Client: My target is NADH-quinone oxidoreductase subunit C from Desulfomonile tiedjei: MMTQEFVQEKIVERFGPETILNAVDFRDQLTLTVPPEKIYEICAFLKESPELQFNLLSFVGGVDRLPLEPRFEIVYQLCSVRHNCRFRIKTQVAEPAEGLPVVDSVVSIWPTADWHERETAEMYGIIFGNHPDPRKLLLPEHWKVHPLRKDFPVEGSPEETPDLPA

The starting design is an 88-residue minibinder: LSELFLLIRPIVWEEDPDKLEYYIRRFINLSARILKEGERSGRYSDEDLRFIKYGVILARYAVQQLGLRERFRPYYEKMERLKERIPQ

The predicted pose of the binder on its target:
Amino acid sequence: MMTQEFVQEKIVERFGPETILNAVDFRDQLTLTVPPEKIYEICAFLKESPELQFNLLSFVGGVDRLPLEPRFEIVYQLCSVRHNCRFRIKTQVAEPAEGLPVVDSVVSIWPTADWHERETAEMYGIIFGNHPDPRKLLLPEHWKVHPLRKDFPVEGSPEETPDLPA
Amino acid sequence: LSELFLLIRPIVWEEDPDKLEYYIRRFINLSARILKEGERSGRYSDEDLRFIKYGVILARYAVQQLGLRERFRPYYEKMERLKERIPQ
């Protein structure tokens, strides 16, 4: 039976120990943090390695880590159905001086990432490089906002914060 | 696709206050039903929980962008209670 520790060992063997920026084991779930410039290669390895065969991506999501640096985090939840192993990997991208943070898309590895990455992109303002169809899913084109960012101005009830005149 | 997604899209695109109110009411009712079932069963869809969170944020923003916060005052407390019921 494949363990999450075995998966970590295989990543270290292939990419070197410095590739693991952080490892947290919480409630029997190991989560690895890796450099954003390596996320695509590591994901491809996890899918294609015969010993691993992470053929299912169940989730891609974002986190705004303010006030921590690097500010943006992308989380990937994977499953090897053959080896009955779930695995969580994440990467962290700094807020750039200008424009939006960029991370490589994994849609070419798991087509199911398509929607998750589009959702994450519009909600957090993260560019997924090489995404085949980066159109918004939910928001109108004229909404130039990323509503799940921690500094997004969501006002409370009208009594606390009256509407401004049109 | 979550049924919640299908309600959130018209909320963020709608400009008619009567139709917007209809969609927000339906979103609140569906969200409450989903949360009640999760509380009863101990099982939640992660997708549903994400879309409840999204819908609360986006409905408030849509109402604000249209200058309708006073008209939609009755829904703000209801939406806040939904957000508080999302399991951590």

What does the site look like?

Consultant: It is mostly loops. Binder helices 1 and 3 cover a hydrophobic patch that includes target L138, L139, W143 and F152, with target E119 nearby. Binder helix 4 meets an acidic target loop running from E155 to D163. All structures and effects here are computed predictions, so real binding may differ.

Client: What about L to M at position 1 with L to I at position 58? Binder L1 touches target W115, and L58 in helix 3 rests on target L138, L139 and P147.

Consultant: The variant ranks far lower than the start, which remains the running best. It has no reliable placement on the target, and the two mutations' effects can't be separated here.

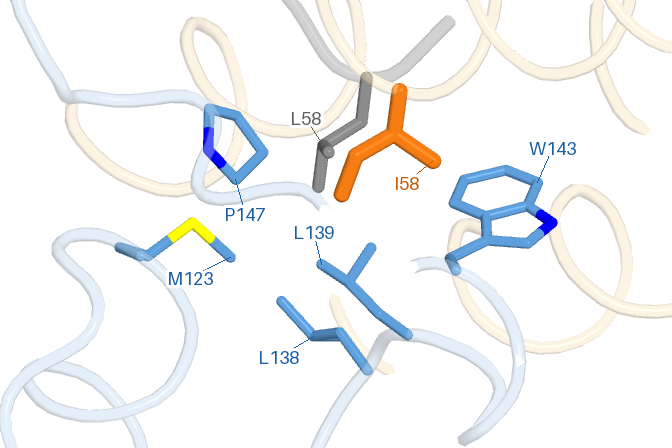
L to I at position 58, with the old side chain gray, the new one orange, and target L138, L139 and P147 among the residues in blue. Dashes in these pictures mark polar contacts in a single prediction; the text counts only contacts that most of the models share.

Client: And R to Q at position 73? This helix 4 arginine lies against target P158 and forms a salt bridge with target E159.

Consultant: That is expected to reduce affinity. Q73 makes no lasting contact, and binder R69 loses part of its hold. The positive charge probably helps secure the acidic loop.

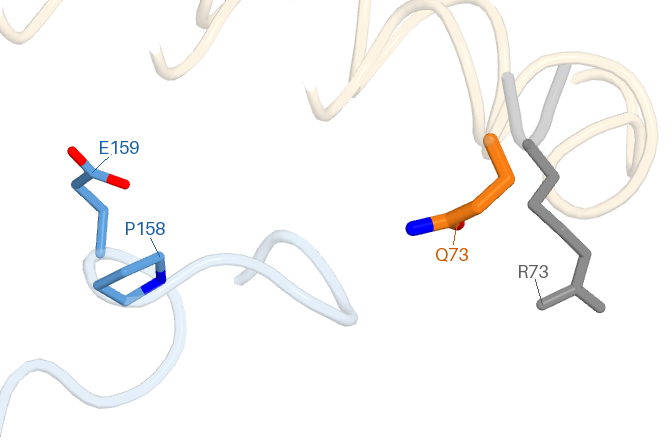
R to Q at position 73, beside target P158 and E159.

Client: How about Y to L at position 61, where helix 3 meets target W143, V145 and F152?

Consultant: It is predicted to bind much more weakly, and no clear binding mode emerges. Leucine likely can't replace a broad ring among aromatic neighbours.

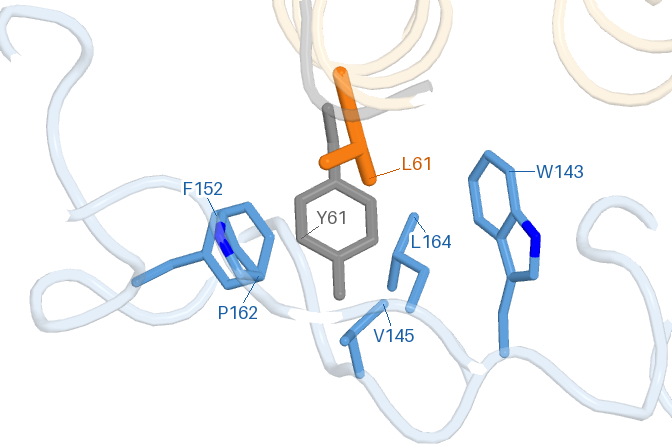
Y to L at position 61, near target W143, V145 and F152.

Client: What does L to M at position 58 do, against target L138, L139 and P147?

Consultant: It is expected to hurt badly, leaving the binder's placement uncertain. Methionine is also hydrophobic but longer and more flexible, so shape seems to matter here.

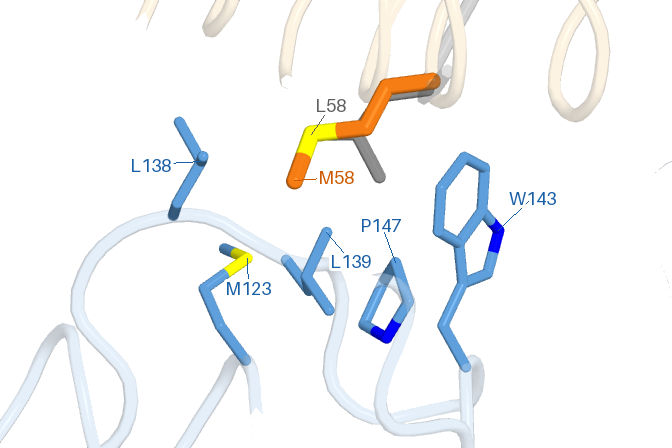
L to M at position 58, among target L138, L139 and P147.

Client: And F to Y at position 51, in helix 3? The phenylalanine only grazes target E119.

Consultant: This is expected to enhance affinity and becomes the running best. Y51 rests against target E119 and hydrogen-bonds to it. The added hydroxyl probably gives the carboxylate a partner that phenylalanine can't supply.

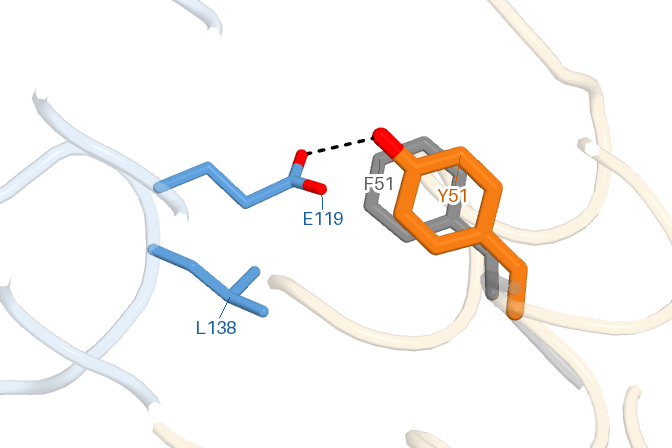
F to Y at position 51, beside target E119 and L138.

Client: Consider Q to D at position 64 with R to M at position 69. Binder Q64 hydrogen-bonds to the backbone of target E155, while R69 pairs with that glutamate's charge and bonds to the target backbone at G156, S157 and T161.

Consultant: The pair ranks lower. Neither new residue keeps a stable contact. Adding an acid and removing a base plausibly suits this acidic loop poorly, though either mutation could be responsible.

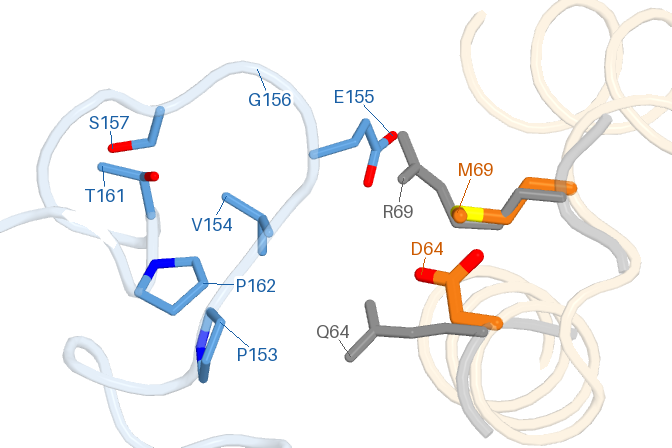
Q to D at position 64 and R to M at position 69, along target E155, G156, S157 and T161.

Client: What about I to F at position 57 with R to S at position 69? I57 in helix 3 touches target P147 and F152, and binder R69 holds the acidic loop.

Consultant: This is expected to be a far weaker binder, with no dependable pose. The ring may crowd its neighbours, or serine may be too short to reach the loop.

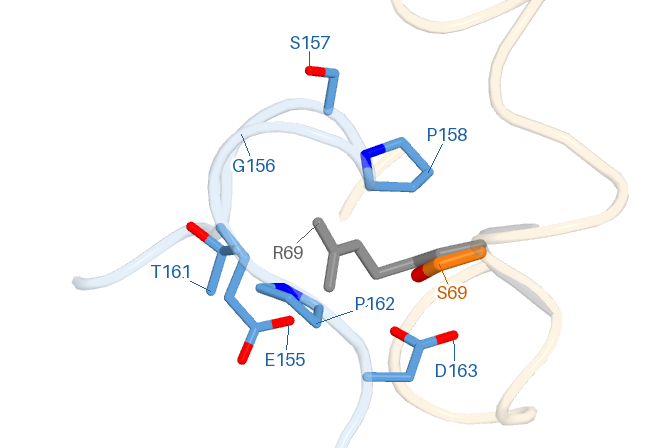
R to S at position 69, overlaid on the earlier design's pose near target E155, T161 and D163.

Client: And R to L at position 9 with I to H at position 57? R9 in helix 1 bonds to the backbone of target L137 and touches target L138, while binder I57 meets target P147 and F152.

Consultant: Together they are expected to hurt greatly, and the complex is unresolved. Leucine can't make that hydrogen bond, and histidine brings polarity to a hydrophobic spot. Either could explain it.

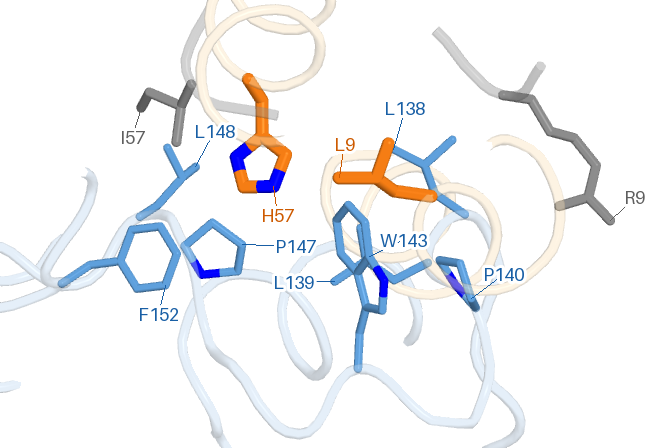
R to L at position 9 and I to H at position 57, overlaid on the earlier pose near target L138, P147 and F152.

Client: Suppose R to M at position 9, by target L137 and L138, comes with Y to M at position 54. Y54 in helix 3 hydrogen-bonds to target E119 and lies against target M123 and L148.

Consultant: That variant ranks far lower, with no trustworthy contacts to read. Both mutations remove hydrogen-bond donors, which may be the cost.

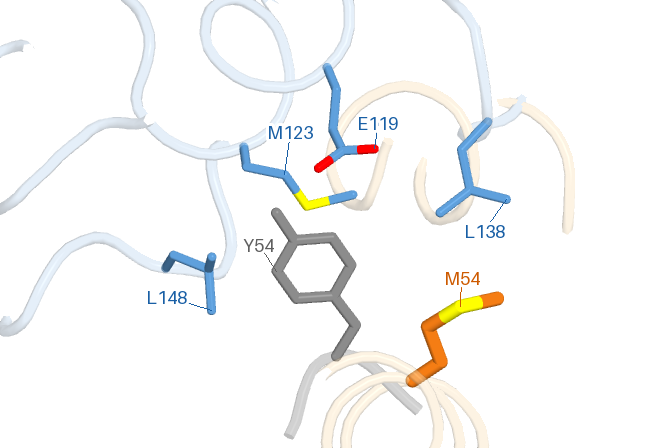
Y to M at position 54, overlaid on the earlier pose near target E119, M123 and L148.

Client: What about L to I at position 58 alone? In the running best, the leucine touches target L139 and P147.

Consultant: It is predicted to bind more weakly. I58 reaches target L138, L139 and W143 but leaves P147, while binder R9, W13 and Y51 lose contacts. Branching closer to the backbone probably shifts how the helices sit.

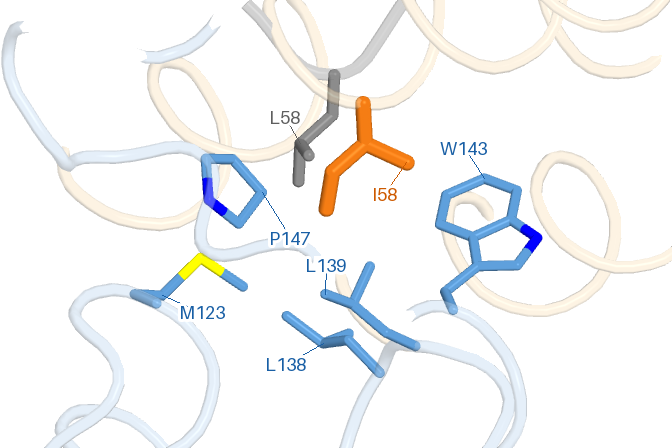
L to I at position 58, among target L138, L139, W143 and P147.

Client: And L to E at position 1 with R to Y at position 50? Binder L1 touches target W115. R50 in helix 3 leans on target F59 and forms a salt bridge with target E119.

Consultant: They are expected to reduce affinity. E1 has no settled contact, and Y50 touches target L148 instead. Although binder Q65 now meets target W143, the lost salt bridge or hydrophobic contact likely matters more.

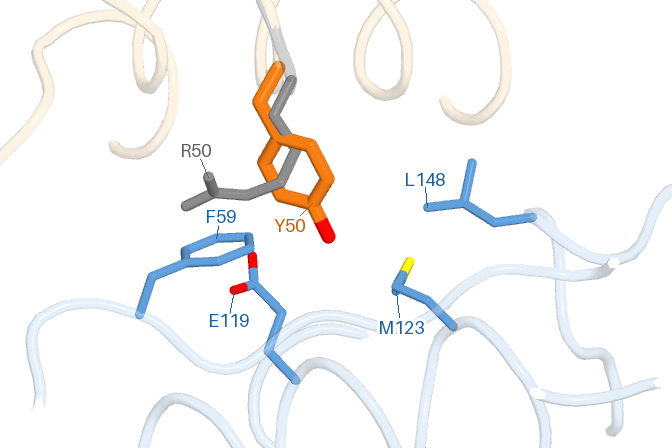
R to Y at position 50, near target F59, E119 and L148.

Client: How does L to F at position 58 fare with Y to H at position 76? Binder L58 sits on target L139 and P147, and Y76 in helix 4 on target S157 and P158.

Consultant: Much weaker binding is predicted, without a convincing pose. An oversized ring would fit the apparent shape preference at position 58, but H76 may contribute.

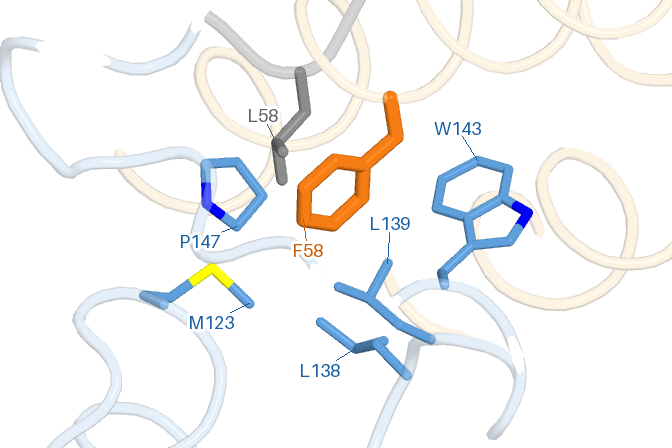
L to F at position 58, among target L139, W143 and P147.

Client: What about L to I at position 58, over target L139 and P147, with G to A at position 67? That loop glycine just brushes target D163.

Consultant: The variant ranks lower. I58 trades target P147 for W143, and A67 has no regular partner. Binder F5 gains target L137, but binder R9, W13 and Y51 lose the same contacts as with isoleucine alone, suggesting that alanine doesn't repair the fit.

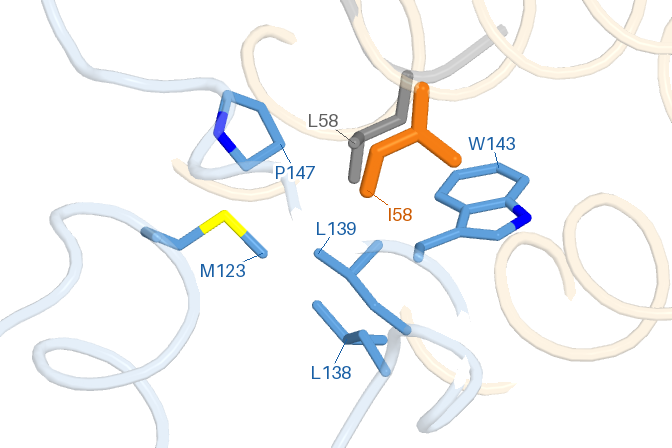
L to I at position 58, beside target L139, W143 and P147.

Client: And W to R at position 13? This helix 1 tryptophan bonds to the backbone of target L138 and rests on target P140.

Consultant: It is predicted to bind more tightly, so R13 joins Y51 in the running best. Arginine makes the same contacts, so they don't explain the gain. Its charge may suit the generally acidic site.

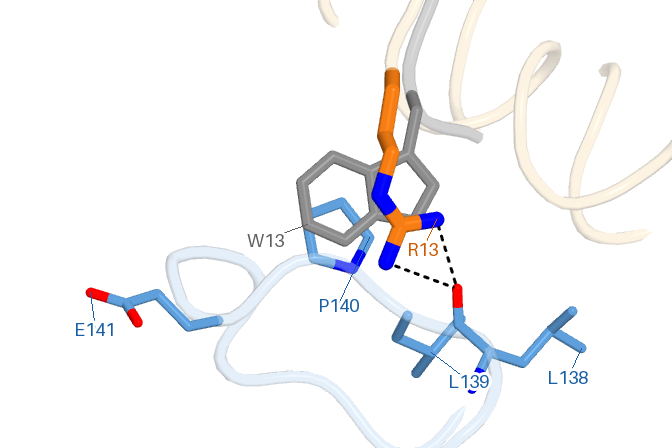
W to R at position 13, beside target L138, L139, P140 and E141.

Client: Consider F to Y at position 5 with Q to E at position 64. F5 in helix 1 covers target L137 and L138, and binder Q64 now only skims target P153, V154 and E155.

Consultant: That is expected to hurt. Y5 hydrogen-bonds to the backbone of target L137, but E64 puts a negative charge near target E155, and binder R73 loses its salt bridge. Repulsion is a plausible cause, though neither mutation is isolated.

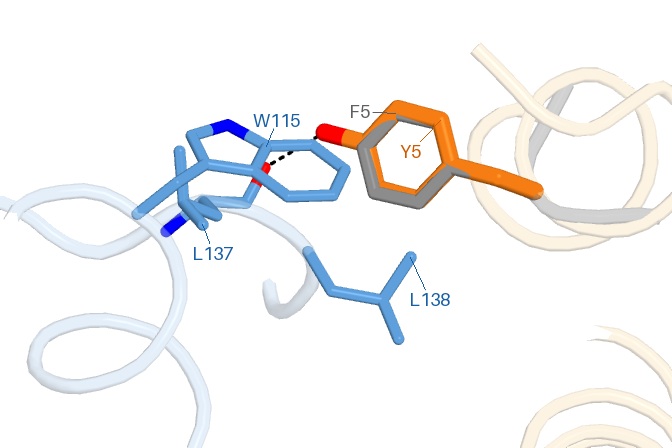
F to Y at position 5, near target W115, L137 and L138.

Client: What about Q to N at position 64 with L to F at position 68? Binder Q64 skims that same loop, and L68 in helix 4 has no consistent target contact.

Consultant: This is expected to be a stronger binder, and both mutations carry forward. N64 bonds to the backbone of target V154 and E155, and F68 lies against target L164. Binder R60 gains a salt bridge to target E155 and binder G67 a backbone bond to target L164, while binder R73 loses its contacts. The loop seems better held overall, with the credit belonging to the pair.

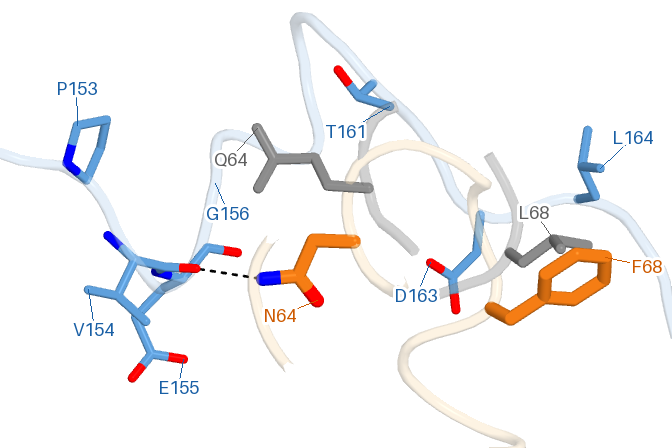
Q to N at position 64 and L to F at position 68, near target V154, E155 and L164.

Client: And P to G at position 10 with K to G at position 53? P10 in helix 1 has no steady partner on the target, and K53 in helix 3 hardly reaches target L148.

Consultant: The variant ranks higher and becomes the running best. Neither glycine holds the target, so contacts offer no explanation. Removing a proline might relieve helix 1, although glycine generally favors helices poorly too.

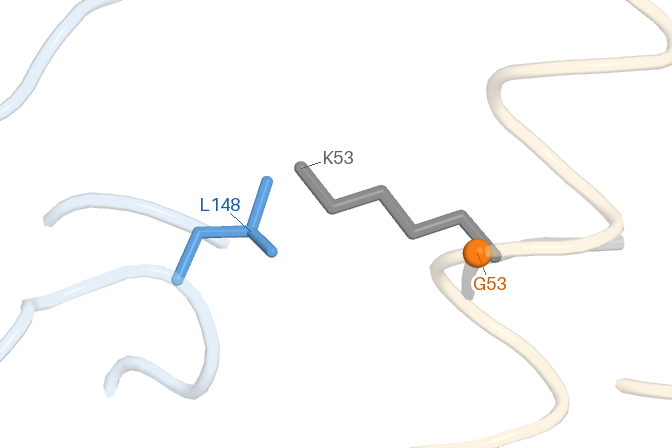
K to G at position 53, near target L148.

Client: How about I to Y at position 8, where helix 1 touches target L138?

Consultant: It is expected to reduce affinity sharply, and the binder has no well-defined position. Tyrosine is probably too bulky or polar for that space.

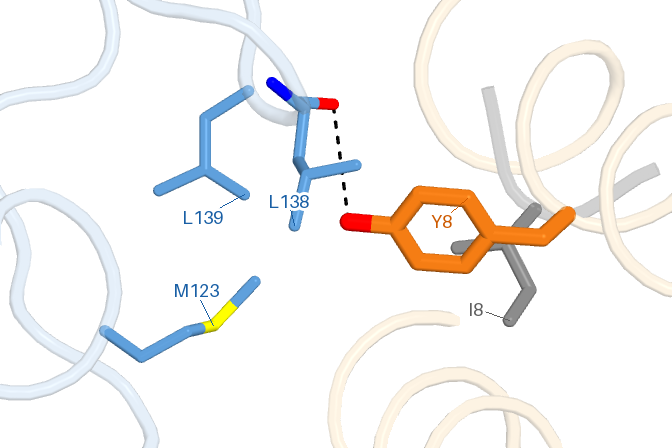
I to Y at position 8, near target M123, L138 and L139.

Client: Which design is best overall?

Consultant: The one carrying G10, R13, Y51, G53, N64 and F68. It ranks far higher than the start, and its interface is predicted with confidence: LSELFLLIRGIVREEDPDKLEYYIRRFINLSARILKEGERSGRYSDEDLRYIGYGVILARYAVNQLGFRERFRPYYEKMERLKERIPQ

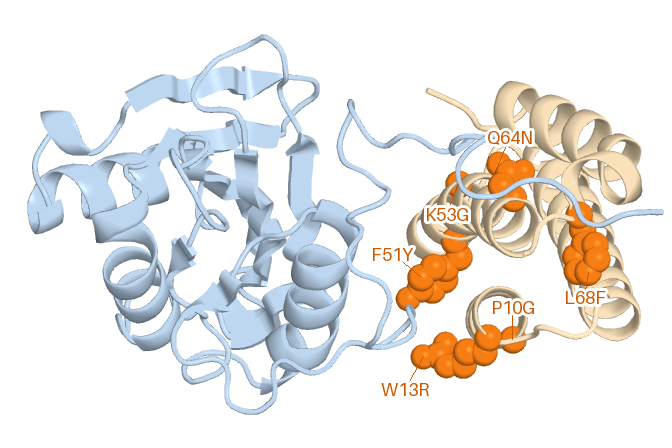
The whole final complex, with the target pale blue, the binder pale orange and side chains that differ from the start as orange spheres.

Client: So what does this target want from a binder?

Consultant: The predictions favor a closely fitted hydrophobic centre: leucine at binder position 58, an aromatic Y61 against target W143 and F152, and a compact I8 on target L138. Binder F5, V12 and I57 complete that surface.

Around it, they favor hydrogen-bond donors and positive charge. Binder R50, Y51 and Y54 surround target E119, while binder R9 and R13 bond to the target backbone from L137 to L139. Binder R60, N64 and R69 hold the acidic loop, with F68 on target L164. Support for N64 and F68 comes only as a pair, as it does for G10 and G53.

They disfavor reshaping position 58, swapping the ring at 61 for leucine, or putting tyrosine at 8. Removing arginines that face the target's acids, or adding an acid at position 64, also looks unfavorable, though much of that evidence comes from combined mutations.